Interviewer: What surface of the target, a DUF3781 domain-containing protein, does this nanobody cover?

The target is: MGVETAASEELIAGLSKLHTTKLGAERIRRNLSLESEDDVVGWCREQITNPDVKISRKGKNFYVYLDGCEITIHARSCSIITAHVVFKRE

The starting nanobody is: EVQLVESGGGLVQPGRSLTLSCAASGFAVSRTQMGWYRQAPGKQRELVAAIVNKLIYYADSVKGRFTISRDNAKNSIYLQMNSLRPEDTALYYCARILWIGEDGDTAYWGQGTQVTVSS

The predicted pose of the binder on its target:
């Protein structure tokens, strides 16, 4: 069972609602060095469903960690706020 | 299936150079965090260098002497080790690093390649 099982279950239950804005997608593509045509929401969904993912809930947001990337998702709306590369978590 | 195969270890004299190679399969190195760890006898495994996207990390003990690089076409990463010292003697592991934490790092590991620096 993963860390914070309730947070993981809540986020996974809302995956069909996962979305972001056009500007948010462009920012995330830039932050992660993704191609201009890459499906940002699809990429985020792949991270969330990866069995090796770490998901936590802090305040109003989920934080998703995999492969040196951190994704921040507003919990109630399932809106992807941002994503960026992190080397060391502080 | 994730597989990581290291090569290039050996016995070298202090001050010499050595290049480690790691061939990855089952995933694309270009889209992941990759790195090199080492474990000396009696010590914990430590992160030596890591690369993800455009971000590169080096441990203080190797900064300026070691260079990590990535070849996306060969799906491989490398560690160029210059000015080797006896304290660099260790088993070196290639890794796909999922995350780094205080209670331990989570990664897929290779089998390791031995580097011995001795006069």
């Amino acid at each position: 069972m993963g860390v914070e099982t309730a947070a993981s279950e809540e986020l996974i239950a809302g995956l069909s609602k996962l979305h972001t804005t056009k500007l948010g997608a462009e920012r995330i593509r830039r932050n992660l060095s993704l191609e201009s045509e890459d499906d940002v929401v699809g990429w985020c969904r792949e991270q969330i469903t990866n069995p090796d993912v770490k998901i936590s809930r802090k305040g109003k947001n989920f934080y998703v960690y995999l492969d040196g990337c951190e994704i921040t998702i507003h919990a109630r709306s399932c809106s992807i706020i941002t994503a960026h590369v992190v080397f060391k978590r502080e | 299936e994730v597989q990581l195969v290291e090569s290039g270890g050996g016995l070298v004299q202090p001050g010499r150079s050595l290049t480690l190679s790691c061939a990855a399969s089952g995933f694309a190195v270009s889209r992941t965090q990759m790195g090199w760890y080492r474990q000396a006898p009696g010590k914990q495994r430590e992160l030596v260098a890591a690369i993800v996207n455009k971000l590169i990390y080096y441990a203080d003990s190797v900064k300026g002497r070691f260079t990590i690089s990535r070849d996306n076409a060969k799906n491989s990463i490398y560690l160029q080790m210059n000015s080797l010292r006896p304290e660099d003697t260790a088993l070196y592991y290639c890794a796909r690093i999922l995350w780094i934490g205080e209670d331990g790092d989570t990664a897929y590991w290779g089998q390791g390649t031995q580097v011995t620096v001795s006069s």

Designer: Mostly loops and strands. The binder's CDR2 loop lies against the target's hydrophobic Val85 and Phe87, while CDR1 and CDR3 meet the target loop containing Asp67 and Gly68. Numbering is sequential along each chain and follows no antibody scheme. Every structure and binding outcome here comes from computation rather than measurement.

Interviewer: Call the best design so far the parent. Where does the binder mutant Glu102Tyr land relative to it?

Designer: Below it, in the prediction. Glu102 in CDR3 has no stable target contact, yet the mutant cannot be placed reliably. The contacts don't explain why.

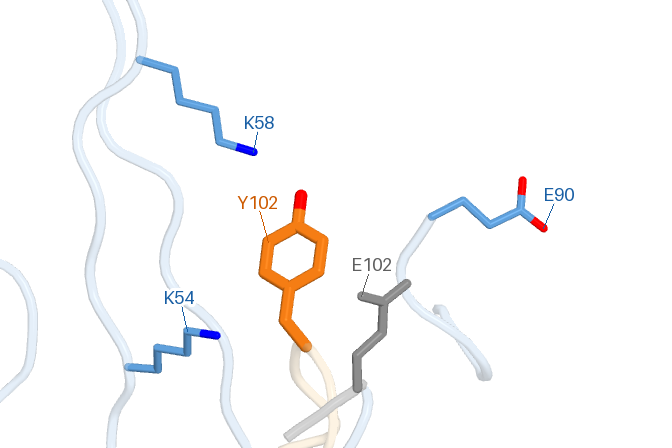
Glu102Tyr is overlaid on the parent's pose near target Lys54, Lys58 and Glu90, with the old side chain gray, the new orange and target residues blue. In every panel, a dashed line is a polar contact in that particular model; the text counts only contacts that most of the models share.

Interviewer: Following Asn53Ser, Tyr57Trp, Ile97Val and Trp99Tyr, how does binding compare?

Designer: It is predicted to be worse. In the parent, Asn53 hydrogen-bonds to target Leu32's backbone, Tyr57 and Trp99 rest on target Phe87 and Lys54 respectively, and Ile97 grazes the target. The mutant has no dependable pose, and no single mutation can be blamed.

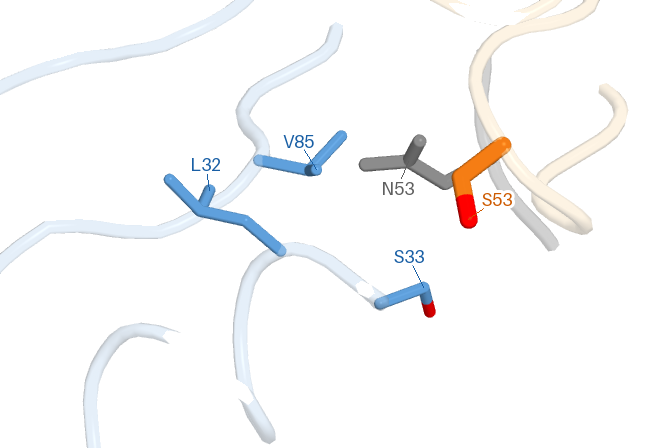
Asn53Ser is overlaid on the parent's pose near target Leu32, Ser33 and Val85.

Interviewer: How would you classify Thr32Val, Leu55Lys, Trp99Tyr and Ile100Gly together?

Designer: As affinity-reducing in the model, with an uncertain pose. The parent's Leu55 and Ile100 both touch target Phe87, so substituting a charge and a glycine may strip away hydrophobic packing, though neither mutation is isolated.

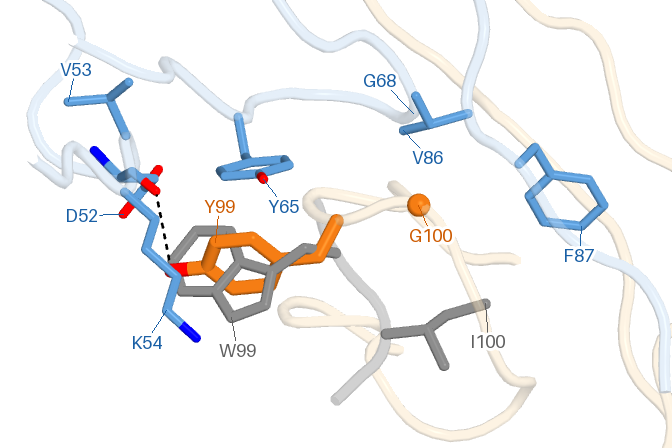
Trp99Tyr and Ile100Gly appear with target Lys54, Tyr65, Val86 and Phe87.

Interviewer: Do Thr32Glu, Gln33Arg, Asn53Tyr and Leu98Ala cost us anything?

Designer: Yes, predicted binding falls, and no clear pose emerges. Binder Thr32, Gln33 and Leu98 all contact target Asp67 in the parent. A glutamate beside that acid could repel it, but that is only one possible cause.

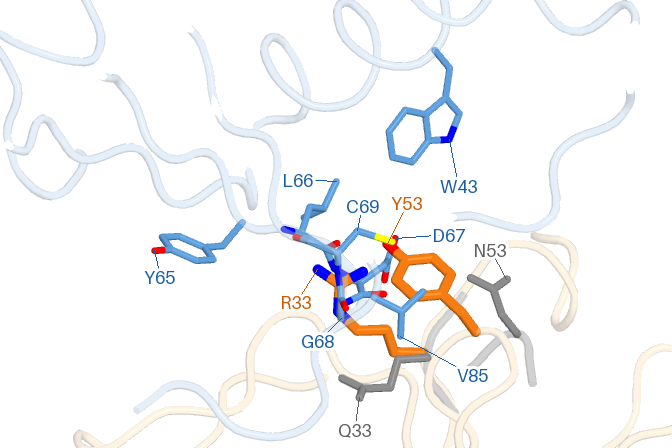
Gln33Arg and Asn53Tyr are overlaid on the parent's pose near target Trp43, Asp67 and Gly68.

Interviewer: Where does Leu98Glu land?

Designer: Below the parent, as modelled, without a reliable pose. Leu98 leans on target Asp52 and makes backbone hydrogen bonds with target Asp67 and Gly68. Another negative charge probably suits this acidic patch poorly.

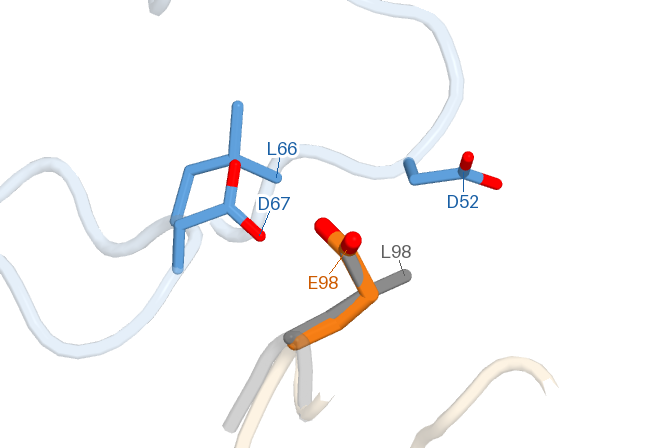
Leu98Glu is overlaid on the parent's pose near target Asp52, Leu66 and Asp67.

Interviewer: After Val52Tyr, Leu55Ile, Ile97Thr and Ile100Val, how does the binder compare?

Designer: It is predicted to bind far better and becomes the parent. Tyr52 keeps valine's contact with target Val85 and adds Cys69. Ile55 trades target Val85 for Leu32 and Ser33 while keeping Phe87, Val100 shifts from target Phe87 to Val86 and Lys88, and Thr97 stays peripheral.

Binder Gln33 and Tyr37 gain hydrogen bonds to the target backbone at Val86 and Lys88, although binder Tyr108 loses its bond to target Asp52. The interface seems to settle into a better fit, with credit belonging to the set.

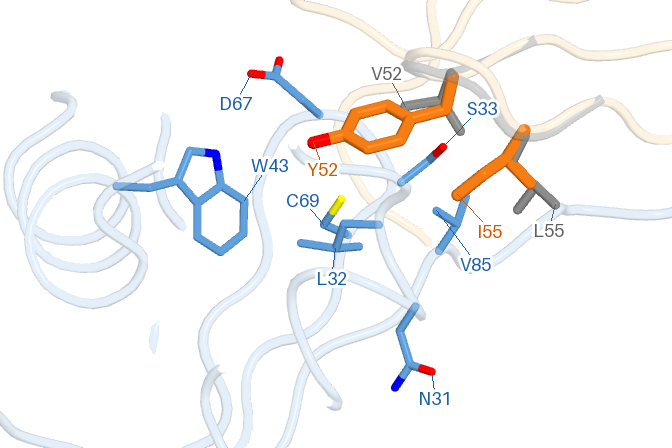
Leu55Ile and Val52Tyr appear near target Leu32, Ser33, Cys69 and Val85, with the old binder overlaid on the new pose.

Interviewer: Is Tyr52Trp affinity-enhancing, affinity-reducing or neutral?

Designer: Neutral, by prediction. Tryptophan retains target Cys69 and Val85, reaches Leu32 and Trp43, and hydrogen-bonds to Asp67's backbone. The extra contacts bring no clear advantage, so tyrosine stays.

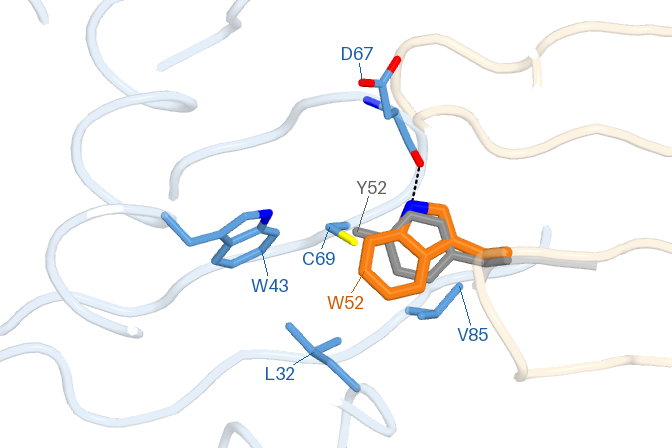
Tyr52Trp appears with target Leu32, Trp43, Asp67, Cys69 and Val85.

Interviewer: Does Asn53Pro cost any binding?

Designer: No, modelled binding holds. Proline gives up hydrogen bonds to the target backbone at Leu32 and Ser33, but new packing, including binder Tyr37 against target Lys88 and Glu90, may compensate. The parent keeps Asn53.

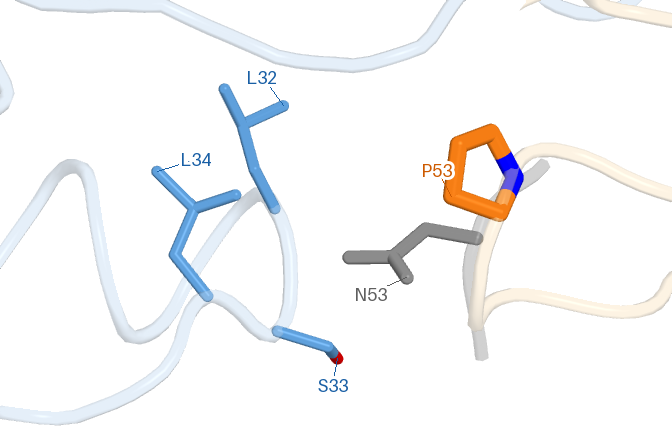
Asn53Pro appears with target Leu32, Ser33 and Leu34.

Interviewer: Where does Trp99Glu stand against the parent?

Designer: Below it, computationally. Glutamate still touches target Lys54 and Tyr65 and forms a salt bridge with that lysine, but binder Asp103 loses its own bridge there. Exchanging bridges probably cannot repay the loss of a broad aromatic surface.

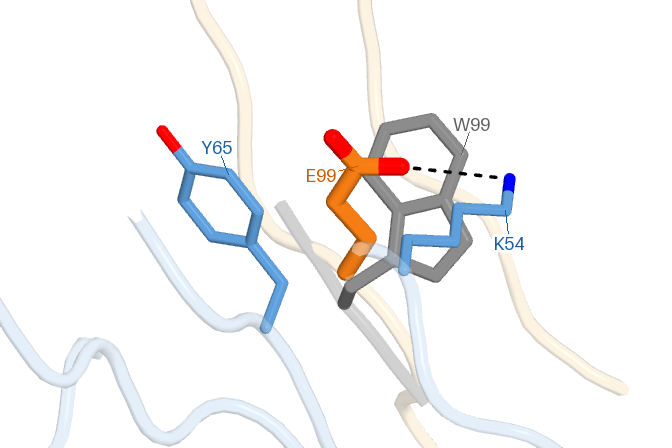
Trp99Glu appears with target Lys54 and Tyr65.

Interviewer: How does binding compare following Thr32Ser?

Designer: It is expected to be comparable. Losing a methyl group loosens this CDR1 residue's contact with target Asp67, apparently with little consequence. Thr32 stays.

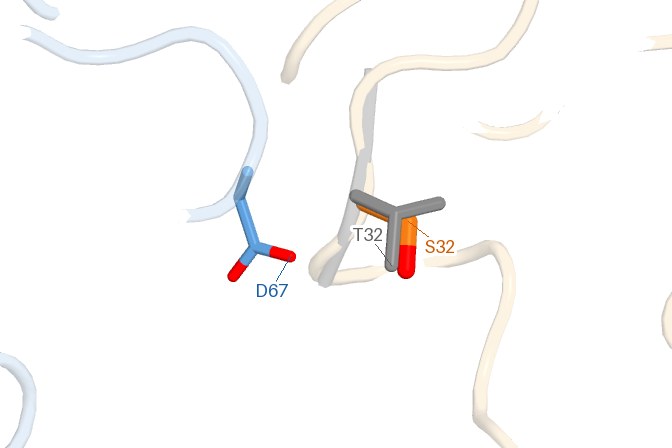
Thr32Ser appears beside target Asp67.

Interviewer: How do you classify Tyr57Trp alone?

Designer: As neutral for predicted affinity, so it isn't kept. Either ring lies against target Phe87 and Arg89, suggesting that tyrosine already supplies enough surface.

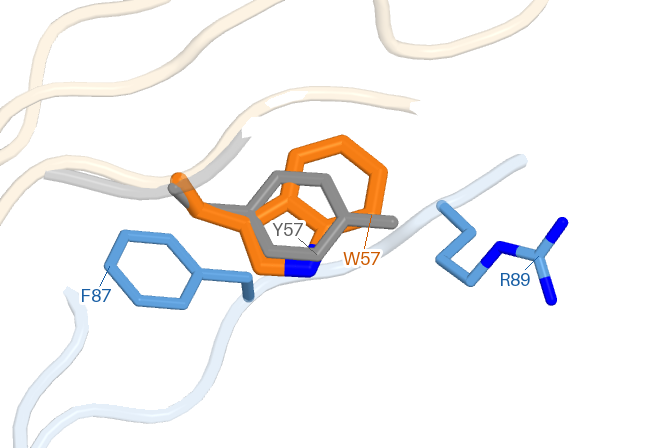
Tyr57Trp appears with target Phe87 and Arg89.

Interviewer: Is there a cost to Glu102Asp?

Designer: None is predicted. In this parent, Glu102 forms a salt bridge with target Lys58, and the shorter aspartate preserves it. The parent is unchanged.

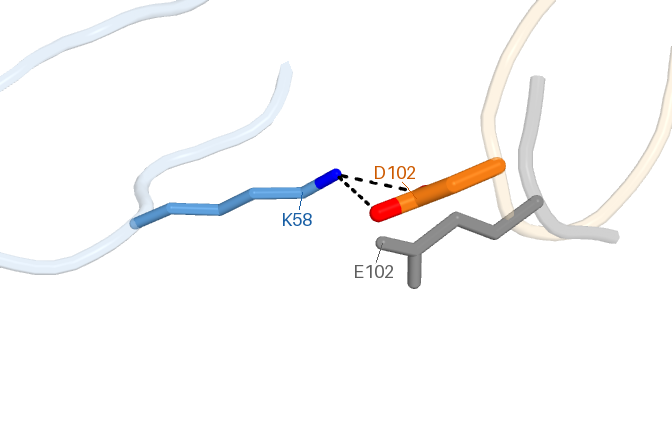
Glu102Asp appears beside target Lys58.

Interviewer: Where does Thr32Asn land?

Designer: Below the parent in predicted binding. Asparagine only brushes target Asp67, and binder Asp103 loses its bridge to target Lys54. Serine loosens the same Asp67 contact harmlessly, so asparagine's shape or the lost bridge may matter more.

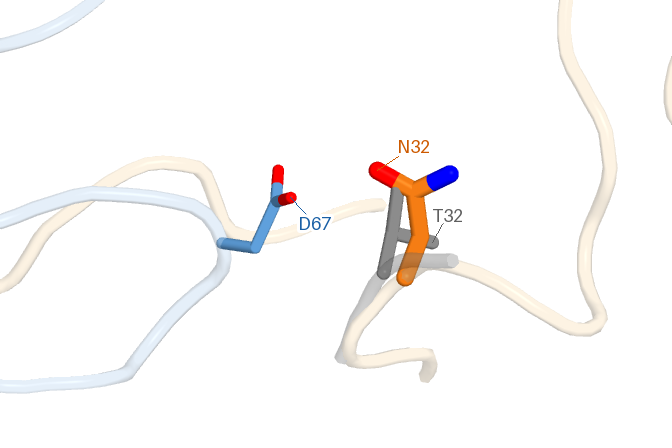
Thr32Asn appears beside target Asp67.

Interviewer: With Thr32Val, Tyr52Phe, Trp99Gly and Val100Gly, how does the binder compare?

Designer: It binds worse in the model. Val32 and Phe52 preserve their predecessors' contacts, but the glycines give up packing against target Lys54, Tyr65, Val86 and Lys88. The binder's framework also loses hydrogen bonds to target Lys88 and Arg89. A stripped, more flexible CDR3 is a plausible cause, though not an isolated one.

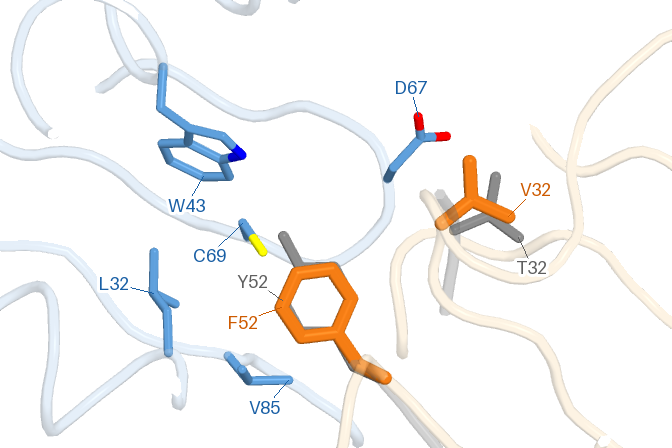
Tyr52Phe and Thr32Val appear with target Leu32, Asp67, Cys69 and Val85.

Interviewer: How would you classify Glu102Tyr on the current parent?

Designer: As affinity-enhancing in the prediction, and it is carried forward. Tyrosine exchanges the bridge to target Lys58 for packing against target Glu4, Lys54 and Tyr65, plus a hydrogen bond to Glu4. Binder Trp99 gains a bond to target Asp52's backbone, while binder Asp103 loses its bridge. The same mutation sets the starting design back, so its value apparently depends on the mutations adopted since.

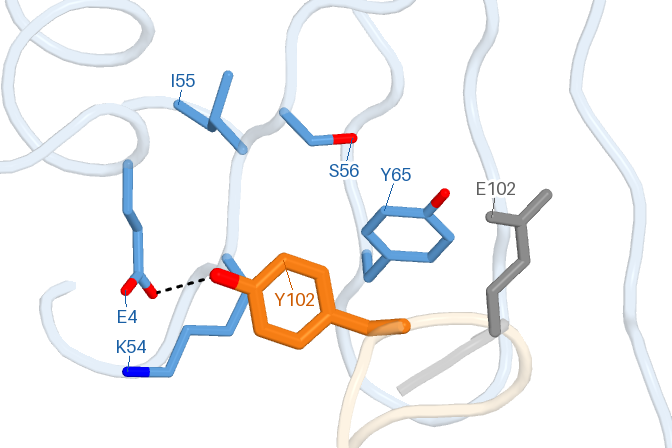
Glu102Tyr appears near target Glu4, Lys54 and Tyr65, with the old binder overlaid on the new pose.

Interviewer: Does Tyr52Leu cost us anything?

Designer: Yes, computed binding drops. Leucine touches target Val85 but no longer Cys69, and hydrogen bonds to the target backbone at Ser33 and Gly68 disappear elsewhere. An aromatic ring probably fills this space better.

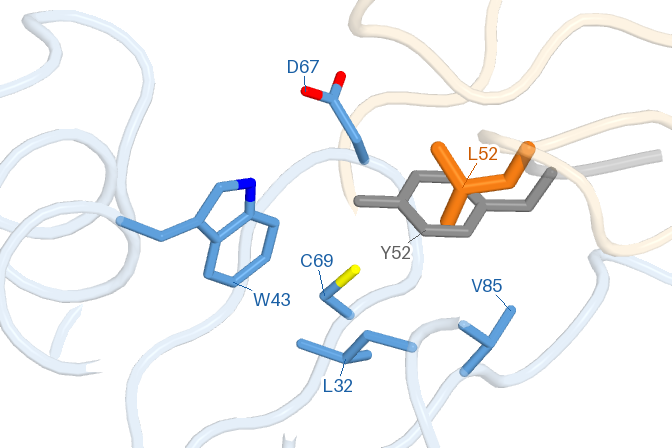
Tyr52Leu appears with target Leu32, Trp43, Cys69 and Val85.

Interviewer: Where does Leu98Met land?

Designer: Above the parent in the prediction, so it takes over. The backbone bonds to target Asp67 and Gly68 persist, while binder Thr97 gains one to Gly68 and binder Tyr57 hydrogen-bonds to target Arg89. Methionine gains no contact itself, but being unbranched, it may let the loop settle better.

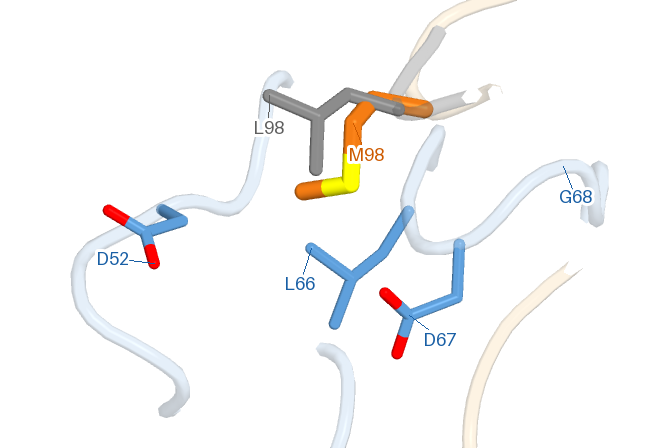
Leu98Met appears with target Asp52, Leu66, Asp67 and Gly68.

Interviewer: Following Arg31Asn, Tyr57Trp, Met98Ser and Thr106Ile, how does binding compare?

Designer: It is predicted to be far worse, with no trustworthy pose. The parent's Arg31 and Thr106 only skim the target, whereas its Tyr57 and Met98 hydrogen-bond to it. Disturbing the latter pair may be responsible, although Tyr57Trp alone is tolerated in an earlier parent.

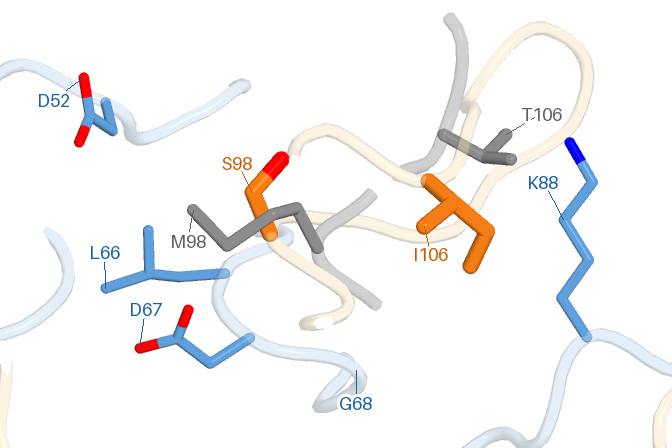
Met98Ser and Thr106Ile appear with target Asp52, Asp67, Gly68 and Lys88.

Interviewer: How do you classify Tyr52Arg?

Designer: As strongly affinity-reducing in the model. Tyrosine's packing against target Cys69 and Val85 gives way to an uncertain pose, probably because this nonpolar patch accommodates a charge poorly.

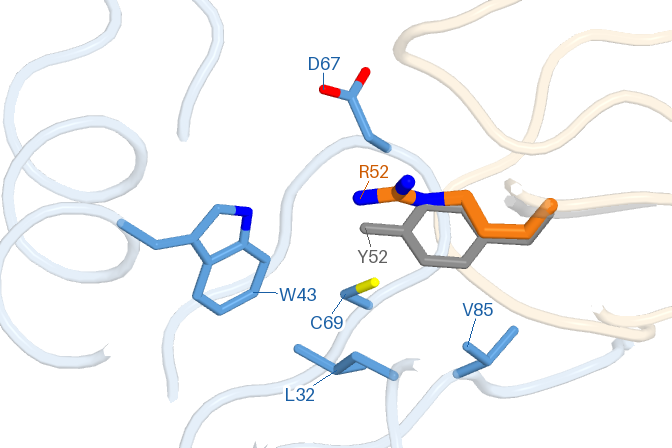
Tyr52Arg is overlaid on the parent's pose near target Leu32, Trp43, Cys69 and Val85.

Interviewer: Which design is best overall?

Designer: The one carrying Val52Tyr, Leu55Ile, Ile97Thr, Leu98Met, Ile100Val and Glu102Tyr. It is predicted to bind far better than the start, with a confidently modelled interface.

Its sequence is: EVQLVESGGGLVQPGRSLTLSCAASGFAVSRTQMGWYRQAPGKQRELVAAIYNKIIYYADSVKGRFTISRDNAKNSIYLQMNSLRPEDTALYYCARTMWVGYDGDTAYWGQGTQVTVSS

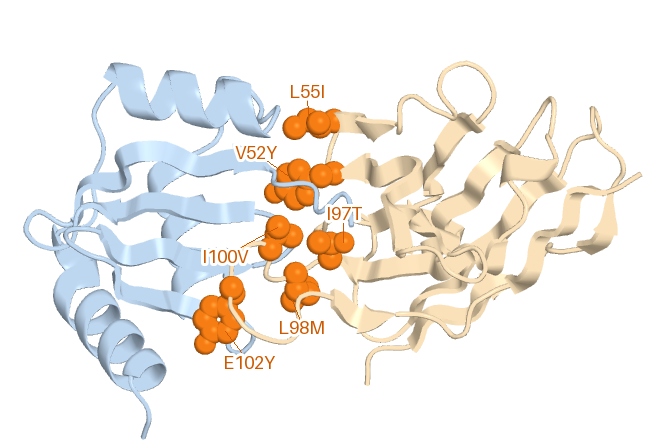
The final complex shows the target in pale blue, the binder in pale orange and the mutated side chains as orange spheres.

Interviewer: What does this target want from a binder?

Designer: The predictions favor tyrosine or tryptophan at binder position 52, against target Cys69 and Val85. They also favor aromatics at binder positions 99 and 102, against target Lys54 and Tyr65, though Tyr102 helps only in the remodelled interface. Methionine is preferred at binder position 98, whose backbone pairs with target Asp67 and Gly68, while binder Arg96 bridges to Asp67.

Along target Val86 to Arg89, the favored design places aliphatic Ile55 and Val100 and an aromatic at 57, supported by hydrogen bonds from its Gln33 and framework Tyr37 and Leu47. Threonine or serine suits binder position 32.

The predictions argue against arginine or leucine at binder position 52, glutamate at 98 or 99, and asparagine at 32. Glycines at 99 and 100 also look unfavorable, though that evidence comes only from combined mutations.